Q: How does an antibody grip a surface where hydrophobic prolines, valines and aromatic rings lie among polar groups that need partners once water is displaced? That is the problem at this site on a bacterial Rieske domain-containing protein.

The target sequence is: MTEEFIQVADITDIEINQSQSVSIEEVDILICNTDSGFFAVEDKCSHADIPLCGGQIVGNYITCPVHGAVFDLTDGSVQSPPAFEDLITFEIKIEGTSISVKKPF

The starting antibody Fv is: VH: EVQLVQSGAEVKKPGSSVKVSCKASGGTLSGYSISWVRQAPGQGLEWMGVIYPDFGYINYAQKFQGRVTITADESTSTAYMELSSLRSEDTAVYYCARDNYQGRDGPYWGQGTLVTVSS VL: NFMLTQPHSVSESPGKTVTISCTRSSGSGKLLNVQWYQQRPGSAPTTVIYENIKRPSGVPDRFSGSIDSSSNSASLTISGLKTEDEADYYCQSLDISTKRWVFGGGTKLTVL

Predicted structure:
């Protein structure tokens, strides 16, 4: 079965410590540029059904902009209340300046 | 604006317990956490623990584990901190700090409660 | 646990700018979720910065916060310094491994 990656962003559009929300088949995915590279997580705080886009990125961690919950972008793991569940992560591929995400289904 | 009103000053003997209350103005503890912080005379701030009433989540500083109990009564919008087996070193001002984790503005602090432990 | 190191005291003249540092001790983990508290003599603390850089309502914009991942440090900067800014200042961070607050030792700001 062929693994399908869908091009969703360009590395030049996402500055370090910034993020961009993209959608694949009604799944919102946050593409994050960090000191350690790019990561992709579900663009939804697990505490509430609220976007993570615009949350502060420090190192490999993102803070939910509404509720202040902290997540590890490398593995989606929850780091603080009020969230108690991990984020879904996505595999990404960078070819040249193009960022692609492995189709989540 | 949020106001936190704490119970009045107390004088206690060594070996006894104290229970300090912290009432939130505006009615509800839903969407808030309550932390307890103390400050001994001439010293810095020392965190004691936190409660998230919505989730039944409580976490204590290691130093106070086994001596502190933090509770909340959502019907009265009041949090409590009880410290047992009091020593003279527990003489301090005890603060509550409420954090709206569904909004903005960071922790708001109560006025403080002086607890004096003397023989 | 980790420690947050602040200078014991700083001083500066009215109208000038002061910066107070807060550095996480060596060891694993990043400095995250930094608050800054102002405490005037005889008063309860008040929050002047939360979540690294945010100001609560009513805090003047001459108070600013920053965080530097590479040095594992945070800073409180007060510009246009006023005599009423004379206070103790505490940084506080979340230890994500234990979910506990950690306070810095405090900095006494004197306005000369």
């Amino acid at each position: 079965m062929t693994e399908e990656f869908i091009q969703v962003a360009d590395i030049t559009d996402i500055e370090i410590n910034q993020s961009q929300s993209v959608s694949i088949e009604e799944v919102d995915i946050l593409i994050c540029n960090t000191d350690s590279g790019f990561f992709a997580v579900e663009d939804k705080c697990s505490h509430a059904d609220i976007p993570l886009c615009g949350g502060q990125i420090v190192g490999n961690y993102i803070t939910c902009p509404v509720h202040g919950a902290v997540f590890d972008l490398t593995d989606g793991s929850v780091q603080s209340p009020p969230a108690f569940e991990d984020l879904i992560t996505f595999e990404i591929k960078i070819e040249g300046t193009s960022i692609s995400v492995k189709k989540p289904f | 604006e949020v106001q936190l009103v704490q119970s009045g000053a107390e004088v206690k003997k060594p070996g006894s317990s104290v229970k300090v209350s912290c009432k939130a103005s505006g009615g509800t503890l839903s969407g808030y956490s309550i932390s307890w912080v103390r400050q001994a005379p001439g010293q810095g701030l020392e965190w004691m623990g936190v409660i998230y009433p919505d989730f039944g989540y409580i976490n204590y500083a290691q130093k106070f584990q086994g001596r502190v109990t933090i509770t909340a009564d959502e019907s009265t919008s009041t949090a409590y901190m009880e410290l047992s087996s009091l020593r003279s070193e527990d003489t301090a001002v005890y603060y509550c700090a409420r954090d709206n984790y569904q909004g903005r503005d960071g922790p708001y602090w109560g006025q403080g409660t002086l607890v004096t432990v003397s023989s | 646990n980790f420690m947050l190191t602040q200078p014991h005291s700083v001083s500066e003249s009215p109208g000038k700018t002061v910066t107070i540092s807060c550095t996480r001790s060596s060891g694993s983990g990043k400095l995250l979720n930094v608050q800054w508290y102002q405490q005037r003599p005889g008063s309860a603390p008040t929050t002047v910065i939360y979540e690294n850089i945010k100001r609560p309502s009513g805090v003047p914009d001459r108070f600013s916060g920053s965080i530097d991942s590479s040095s594992n440090s945070a800073s409180l900067t007060i510009s246009g310094l006023k005599t009423e800014d004379e206070a103790d200042y505490y940084c506080q961070s979340l230890d994500i491994s234990t979910k506990r607050w950690v306070f810095g030792g405090g900095t006494k700001l004197t306005v000369l």

A: It has to match both shape and chemistry. All structures and binding outcomes here are computed predictions, not measurements. Binder residues are labelled heavy or light, and numbering is sequential along each chain.

Q: Suppose someone swaps in light L32H. Is that an upgrade for binding?

A: No, a large predicted downgrade. Light Leu32, in CDR-L1, rests against target Val58 and Tyr61. With histidine, the complex has no reliable modelled arrangement. A polar ring plausibly suits this hydrophobic patch less than an aliphatic side chain does.

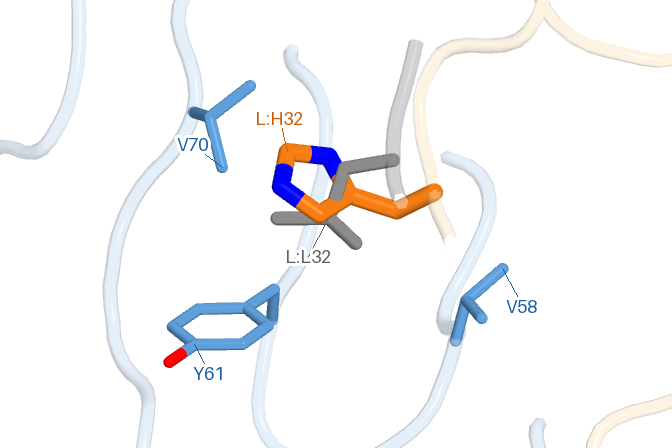
Light L32H is shown near target Val58, Tyr61 and Val70, with the old side chain gray, the new one orange and target residues blue. In every panel, a dashed line is a polar contact in that particular model; the text goes by what most predictions agree on, which may be fewer bonds.

Q: Were the binder to carry heavy R104Y, how would it fare against the running best?

A: Likely far worse. Heavy Arg104, in CDR-H3, leans on target Val66. The tyrosine candidate cannot be placed with confidence, but a rigid ring may fit poorly where a flexible chain lies.

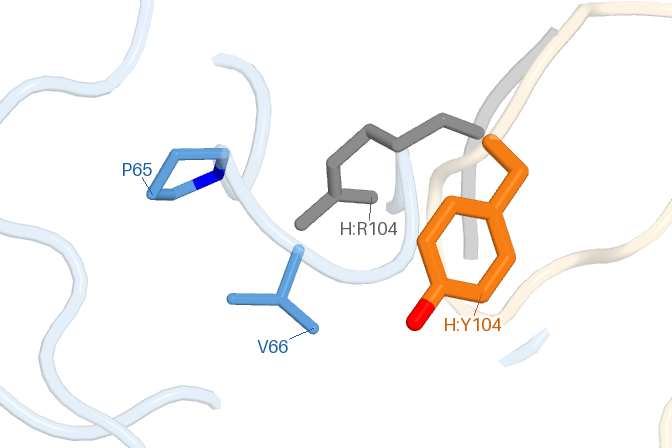
Heavy R104Y is overlaid on the earlier design's pose, beside target Pro65 and Val66.

Q: Consider heavy Y101N. Does it raise, lower or preserve binding?

A: It sharply lowers predicted binding. Heavy Tyr101, in CDR-H3, contacts target His47 and Pro82. Asparagine's placement is uncertain, though it presumably offers them less surface than the aromatic ring.

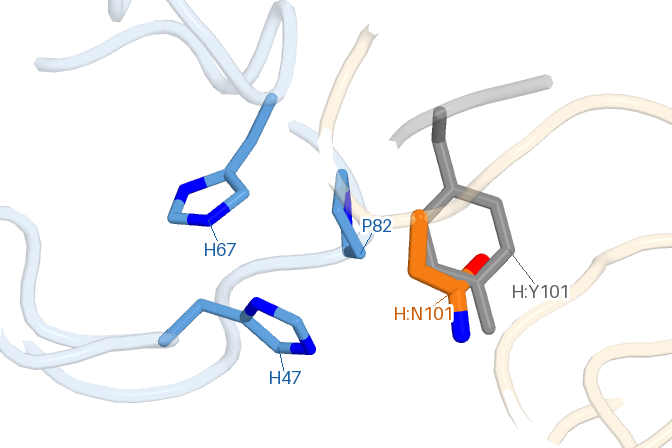
Heavy Y101N appears with target His47, His67 and Pro82.

Q: Would swapping in light K99S be an upgrade?

A: No, a large downgrade is expected. Light Lys99, in CDR-L3, lies against target Gln79 and Ser80. Serine may be too short to reach them, although no dependable binding geometry emerges to check this.

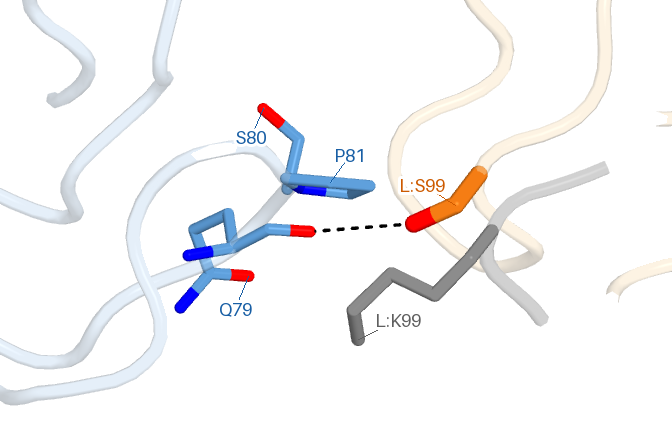
Light K99S appears with target Gln79, Ser80 and Pro81.

Q: How would the binder fare with light K99Q?

A: Likely far worse than the running best. Glutamine's contacts with target Gln79 and Ser80 cannot be established. It is longer than serine, so the position may need lysine's full reach or its charged tip.

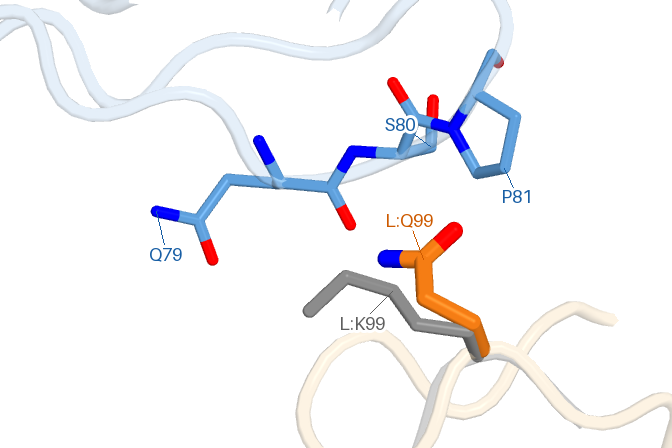
Light K99Q is overlaid on the earlier design's pose, beside target Gln79, Ser80 and Pro81.

Q: Consider light L32Y. What happens to binding?

A: Predicted binding falls steeply. Tyrosine could in principle cover target Val58 and Tyr61 as leucine does, but the modelled complex is unreliable. The ring may be too bulky here.

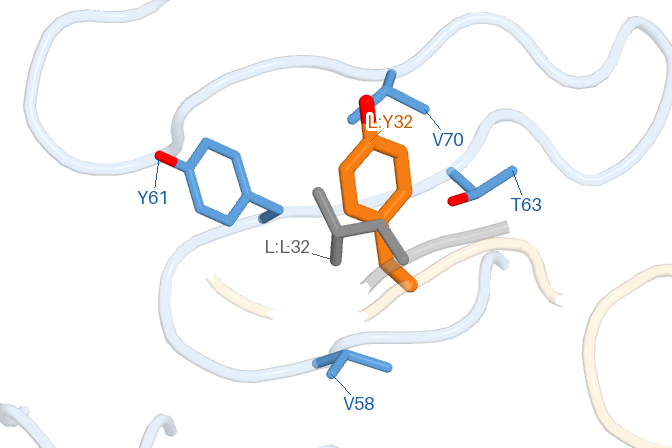
Light L32Y is overlaid on the earlier design's pose, near target Val58, Tyr61 and Thr63.

Q: Suppose heavy R104E goes in. Is that an upgrade?

A: No, a predicted downgrade, with no clear picture of what replaces arginine's contact with target Val66. Reversing the charge costs less than introducing tyrosine, so a long, flexible shape may matter alongside charge.

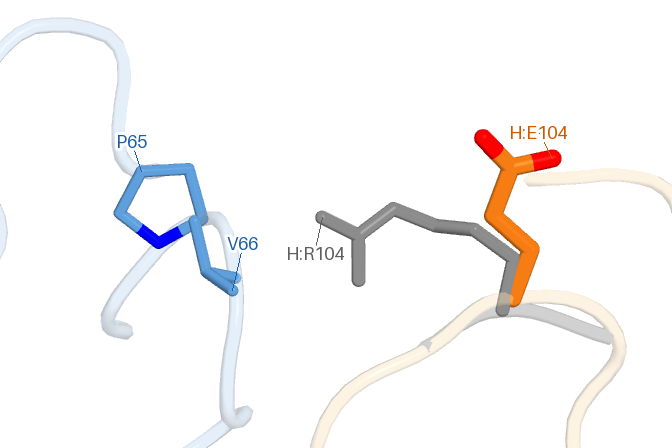
Heavy R104E is overlaid on the earlier design's pose, beside target Pro65 and Val66.

Q: Were the binder to carry light L32E, how would it compare?

A: Likely far worse. Where glutamate settles is unresolved, but taking leucine's place against target Val58 and Tyr61 would probably strip water from a carboxylate with little in return.

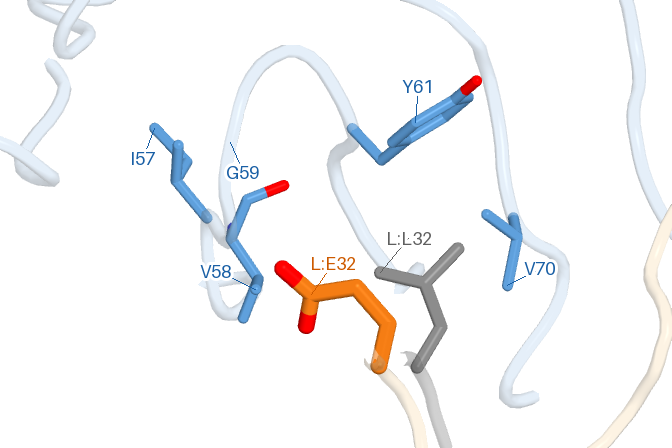
Light L32E is overlaid on the earlier design's pose, near target Val58, Gly59 and Tyr61.

Q: Does light L32I raise, lower or preserve binding?

A: It raises predicted binding, and this candidate becomes the running best. Isoleucine keeps the contact with target Tyr61 and drops the one with Val58, while neighbouring light Asn33 gains a hydrogen bond to target Thr63. Branching closer to the backbone may adjust the loop while preserving its hydrophobic character.

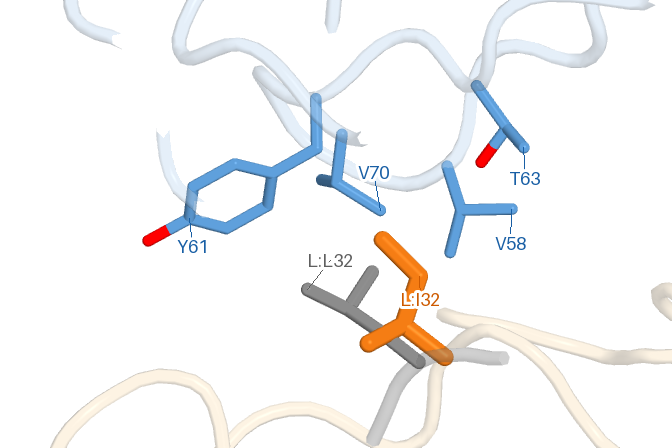
Light L32I appears with target Val58, Tyr61 and Thr63.

Q: With that carried forward, is heavy Y57H an upgrade?

A: No, a large computed downgrade. Heavy Tyr57, in CDR-H2, spans target Pro81 and Phe84. The histidine candidate yields no trustworthy pose. Its smaller, more polar ring may cover those hydrophobic rings poorly.

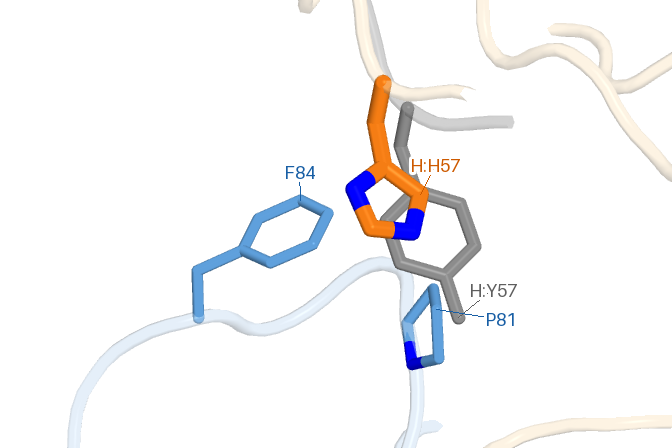
Heavy Y57H appears with target Pro81 and Phe84.

Q: How would light N52H fare against the running best?

A: Likely far worse. Light Asn52, in CDR-L2, both touches and hydrogen-bonds to target Gln56. Histidine's position is uncertain. It can form hydrogen bonds too, but perhaps not with the compact amide's geometry.

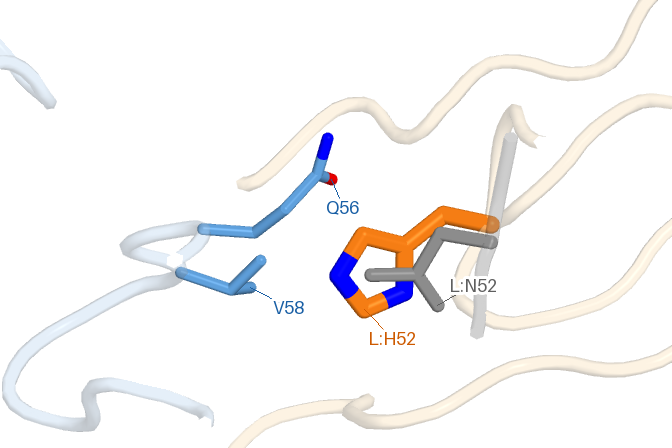
Light N52H appears with target Gln56 and Val58.

Q: Consider heavy Y101R. Which way does binding go?

A: It is predicted to drop a long way. In the running best, heavy Tyr101 rests on target Pro82, whereas arginine cannot be reliably located. Aromatic faces often pair well with proline, and a flexible cation may be a poor substitute.

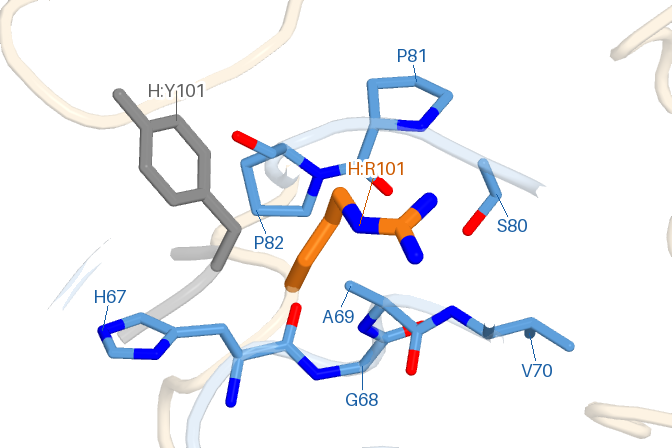
Heavy Y101R is overlaid on the earlier design's pose, near target His67, Pro81 and Pro82.

Q: Suppose someone swaps in light L31I. Is that an upgrade?

A: Yes, a predicted upgrade, and it joins light L32I in the running best. At this CDR-L1 position, leucine and isoleucine both only graze target Val58, so the contacts do not explain the gain. An effect on loop shape is possible.

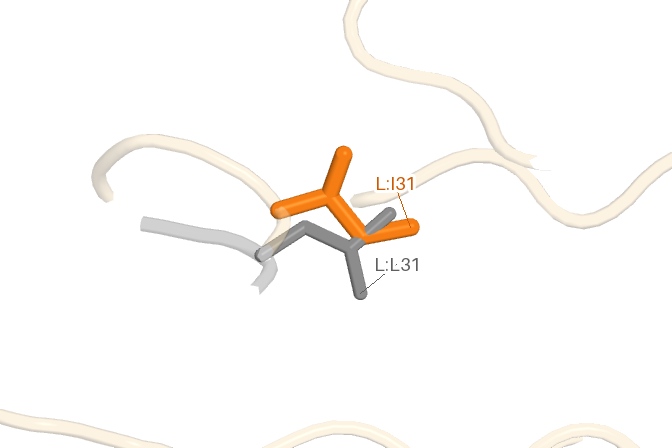
Light L31I is shown with no target residue close enough to draw.

Q: Were the binder to carry light K30P as well, how would it fare?

A: Likely better, so this substitution also enters the running best. Light Lys30, in CDR-L1, forms a salt bridge with target Asp35, and proline trades that for packing against target Tyr61. Salt bridges exposed to water often contribute little, and proline may also steady the loop by restricting its backbone.

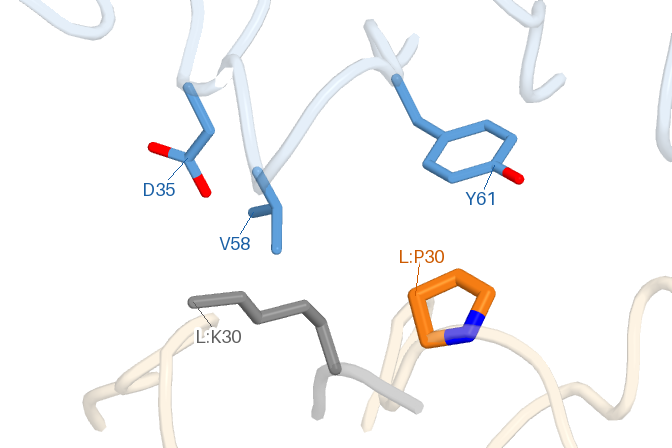
Light K30P appears with target Asp35, Val58 and Tyr61.

Q: Consider heavy Y57S. Does it raise, lower or preserve binding?

A: It greatly lowers modelled binding. Tyrosine touches both target Pro81 and Phe84, while serine keeps only Phe84. Leaving the proline uncovered probably contributes to the loss.

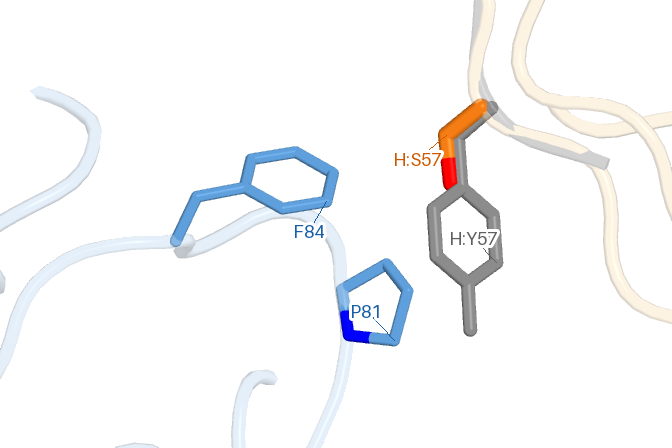
Heavy Y57S appears with target Pro81 and Phe84.

Q: Would heavy Y101D be an upgrade?

A: No, an expected downgrade. Aspartate still meets target Pro82, as tyrosine does, so the contacts alone do not account for it. A small charged group is plausibly a poorer partner for proline than a broad ring.

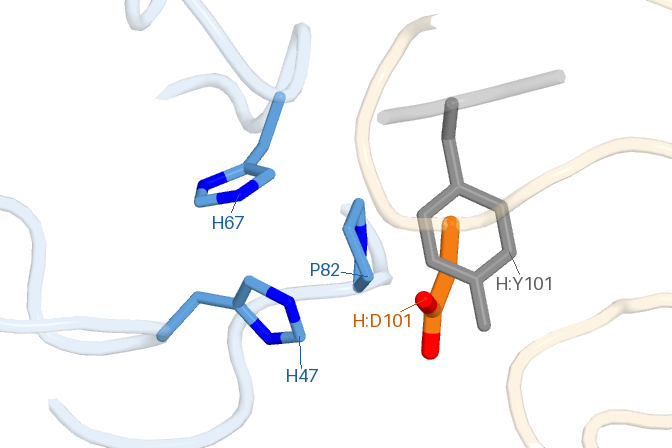
Heavy Y101D appears with target His47, His67 and Pro82.

Q: How would a candidate with light K99L compare?

A: Likely far worse. In the running best, light Lys99 lies along target Gln79 and hydrogen-bonds to its backbone. Leucine touches target Ser80 instead, and its side chain cannot make that bond. Light Ile96 also loses its contact with target Gln79. Together with serine and glutamine, this suggests that both reach and the amino group matter.

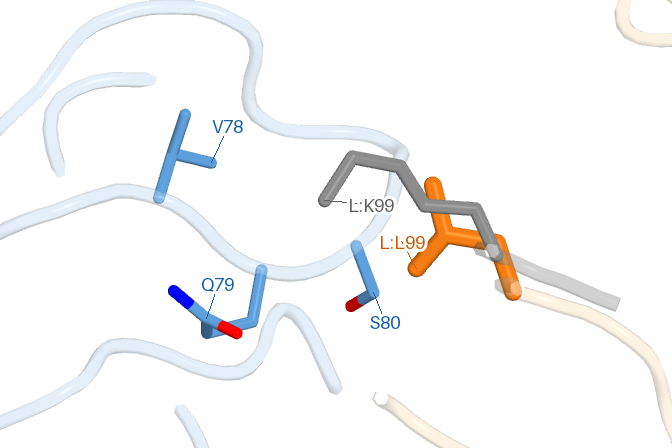
Light K99L appears with target Val78, Gln79 and Ser80.

Q: Consider heavy Y57V. What does it do to binding?

A: It lowers predicted binding. Valine retains tyrosine's contact with target Phe84 but misses Pro81. The penalty is milder than with serine or histidine, suggesting that hydrophobic character helps but cannot replace tyrosine's span.

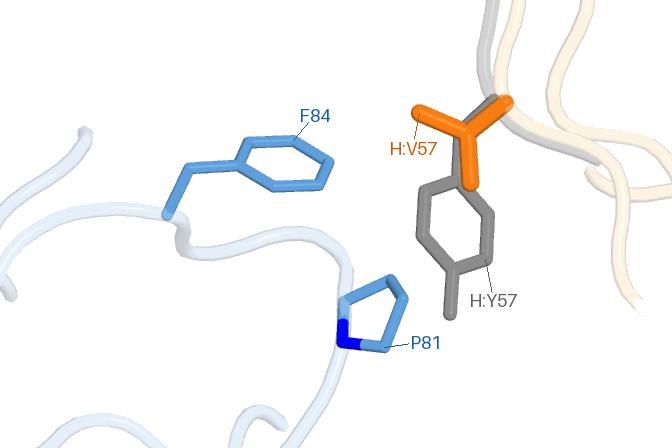
Heavy Y57V appears with target Pro81 and Phe84.

Q: Which candidate is best overall?

A: The one carrying light K30P/L31I/L32I. It is predicted to bind far better than the start, with moderate confidence in the modelled interface.

Its sequence is: VH: EVQLVQSGAEVKKPGSSVKVSCKASGGTLSGYSISWVRQAPGQGLEWMGVIYPDFGYINYAQKFQGRVTITADESTSTAYMELSSLRSEDTAVYYCARDNYQGRDGPYWGQGTLVTVSS VL: NFMLTQPHSVSESPGKTVTISCTRSSGSGPIINVQWYQQRPGSAPTTVIYENIKRPSGVPDRFSGSIDSSSNSASLTISGLKTEDEADYYCQSLDISTKRWVFGGGTKLTVL

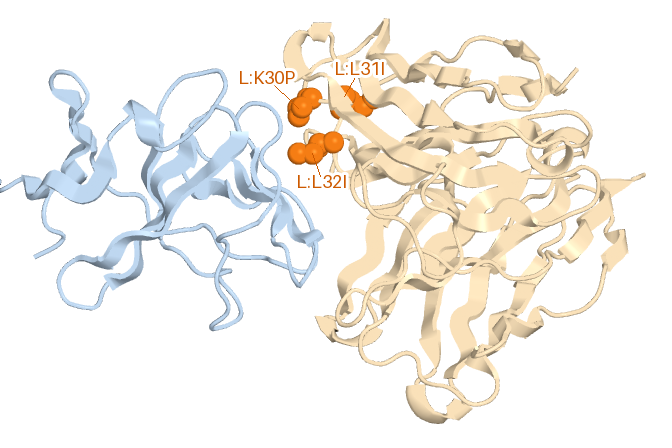
The whole final complex shows the target in pale blue, the binder in pale orange and side chains that differ from the start as orange spheres.

Q: What does this target want from a binder?

A: The predictions favor aromatic cover over target Pro81, Pro82 and Phe84, supplied by heavy Tyr52, Phe55, Tyr57 and Tyr101. Around target Val58 and Tyr61 they favor compact nonpolar side chains, light Pro30 and Ile32, with light Ile31 between them and light Ile67 and Ile96 adding contact. The modelled polar anchors include light Asn52 at target Gln56 and light Lys99 at the backbone of target Gln79.

They also favor keeping arginine at heavy 104 over tyrosine or glutamate. They argue against aromatic or acidic residues at light 32, against giving up tyrosine at heavy 57 or 101, and against disturbing those two polar anchors.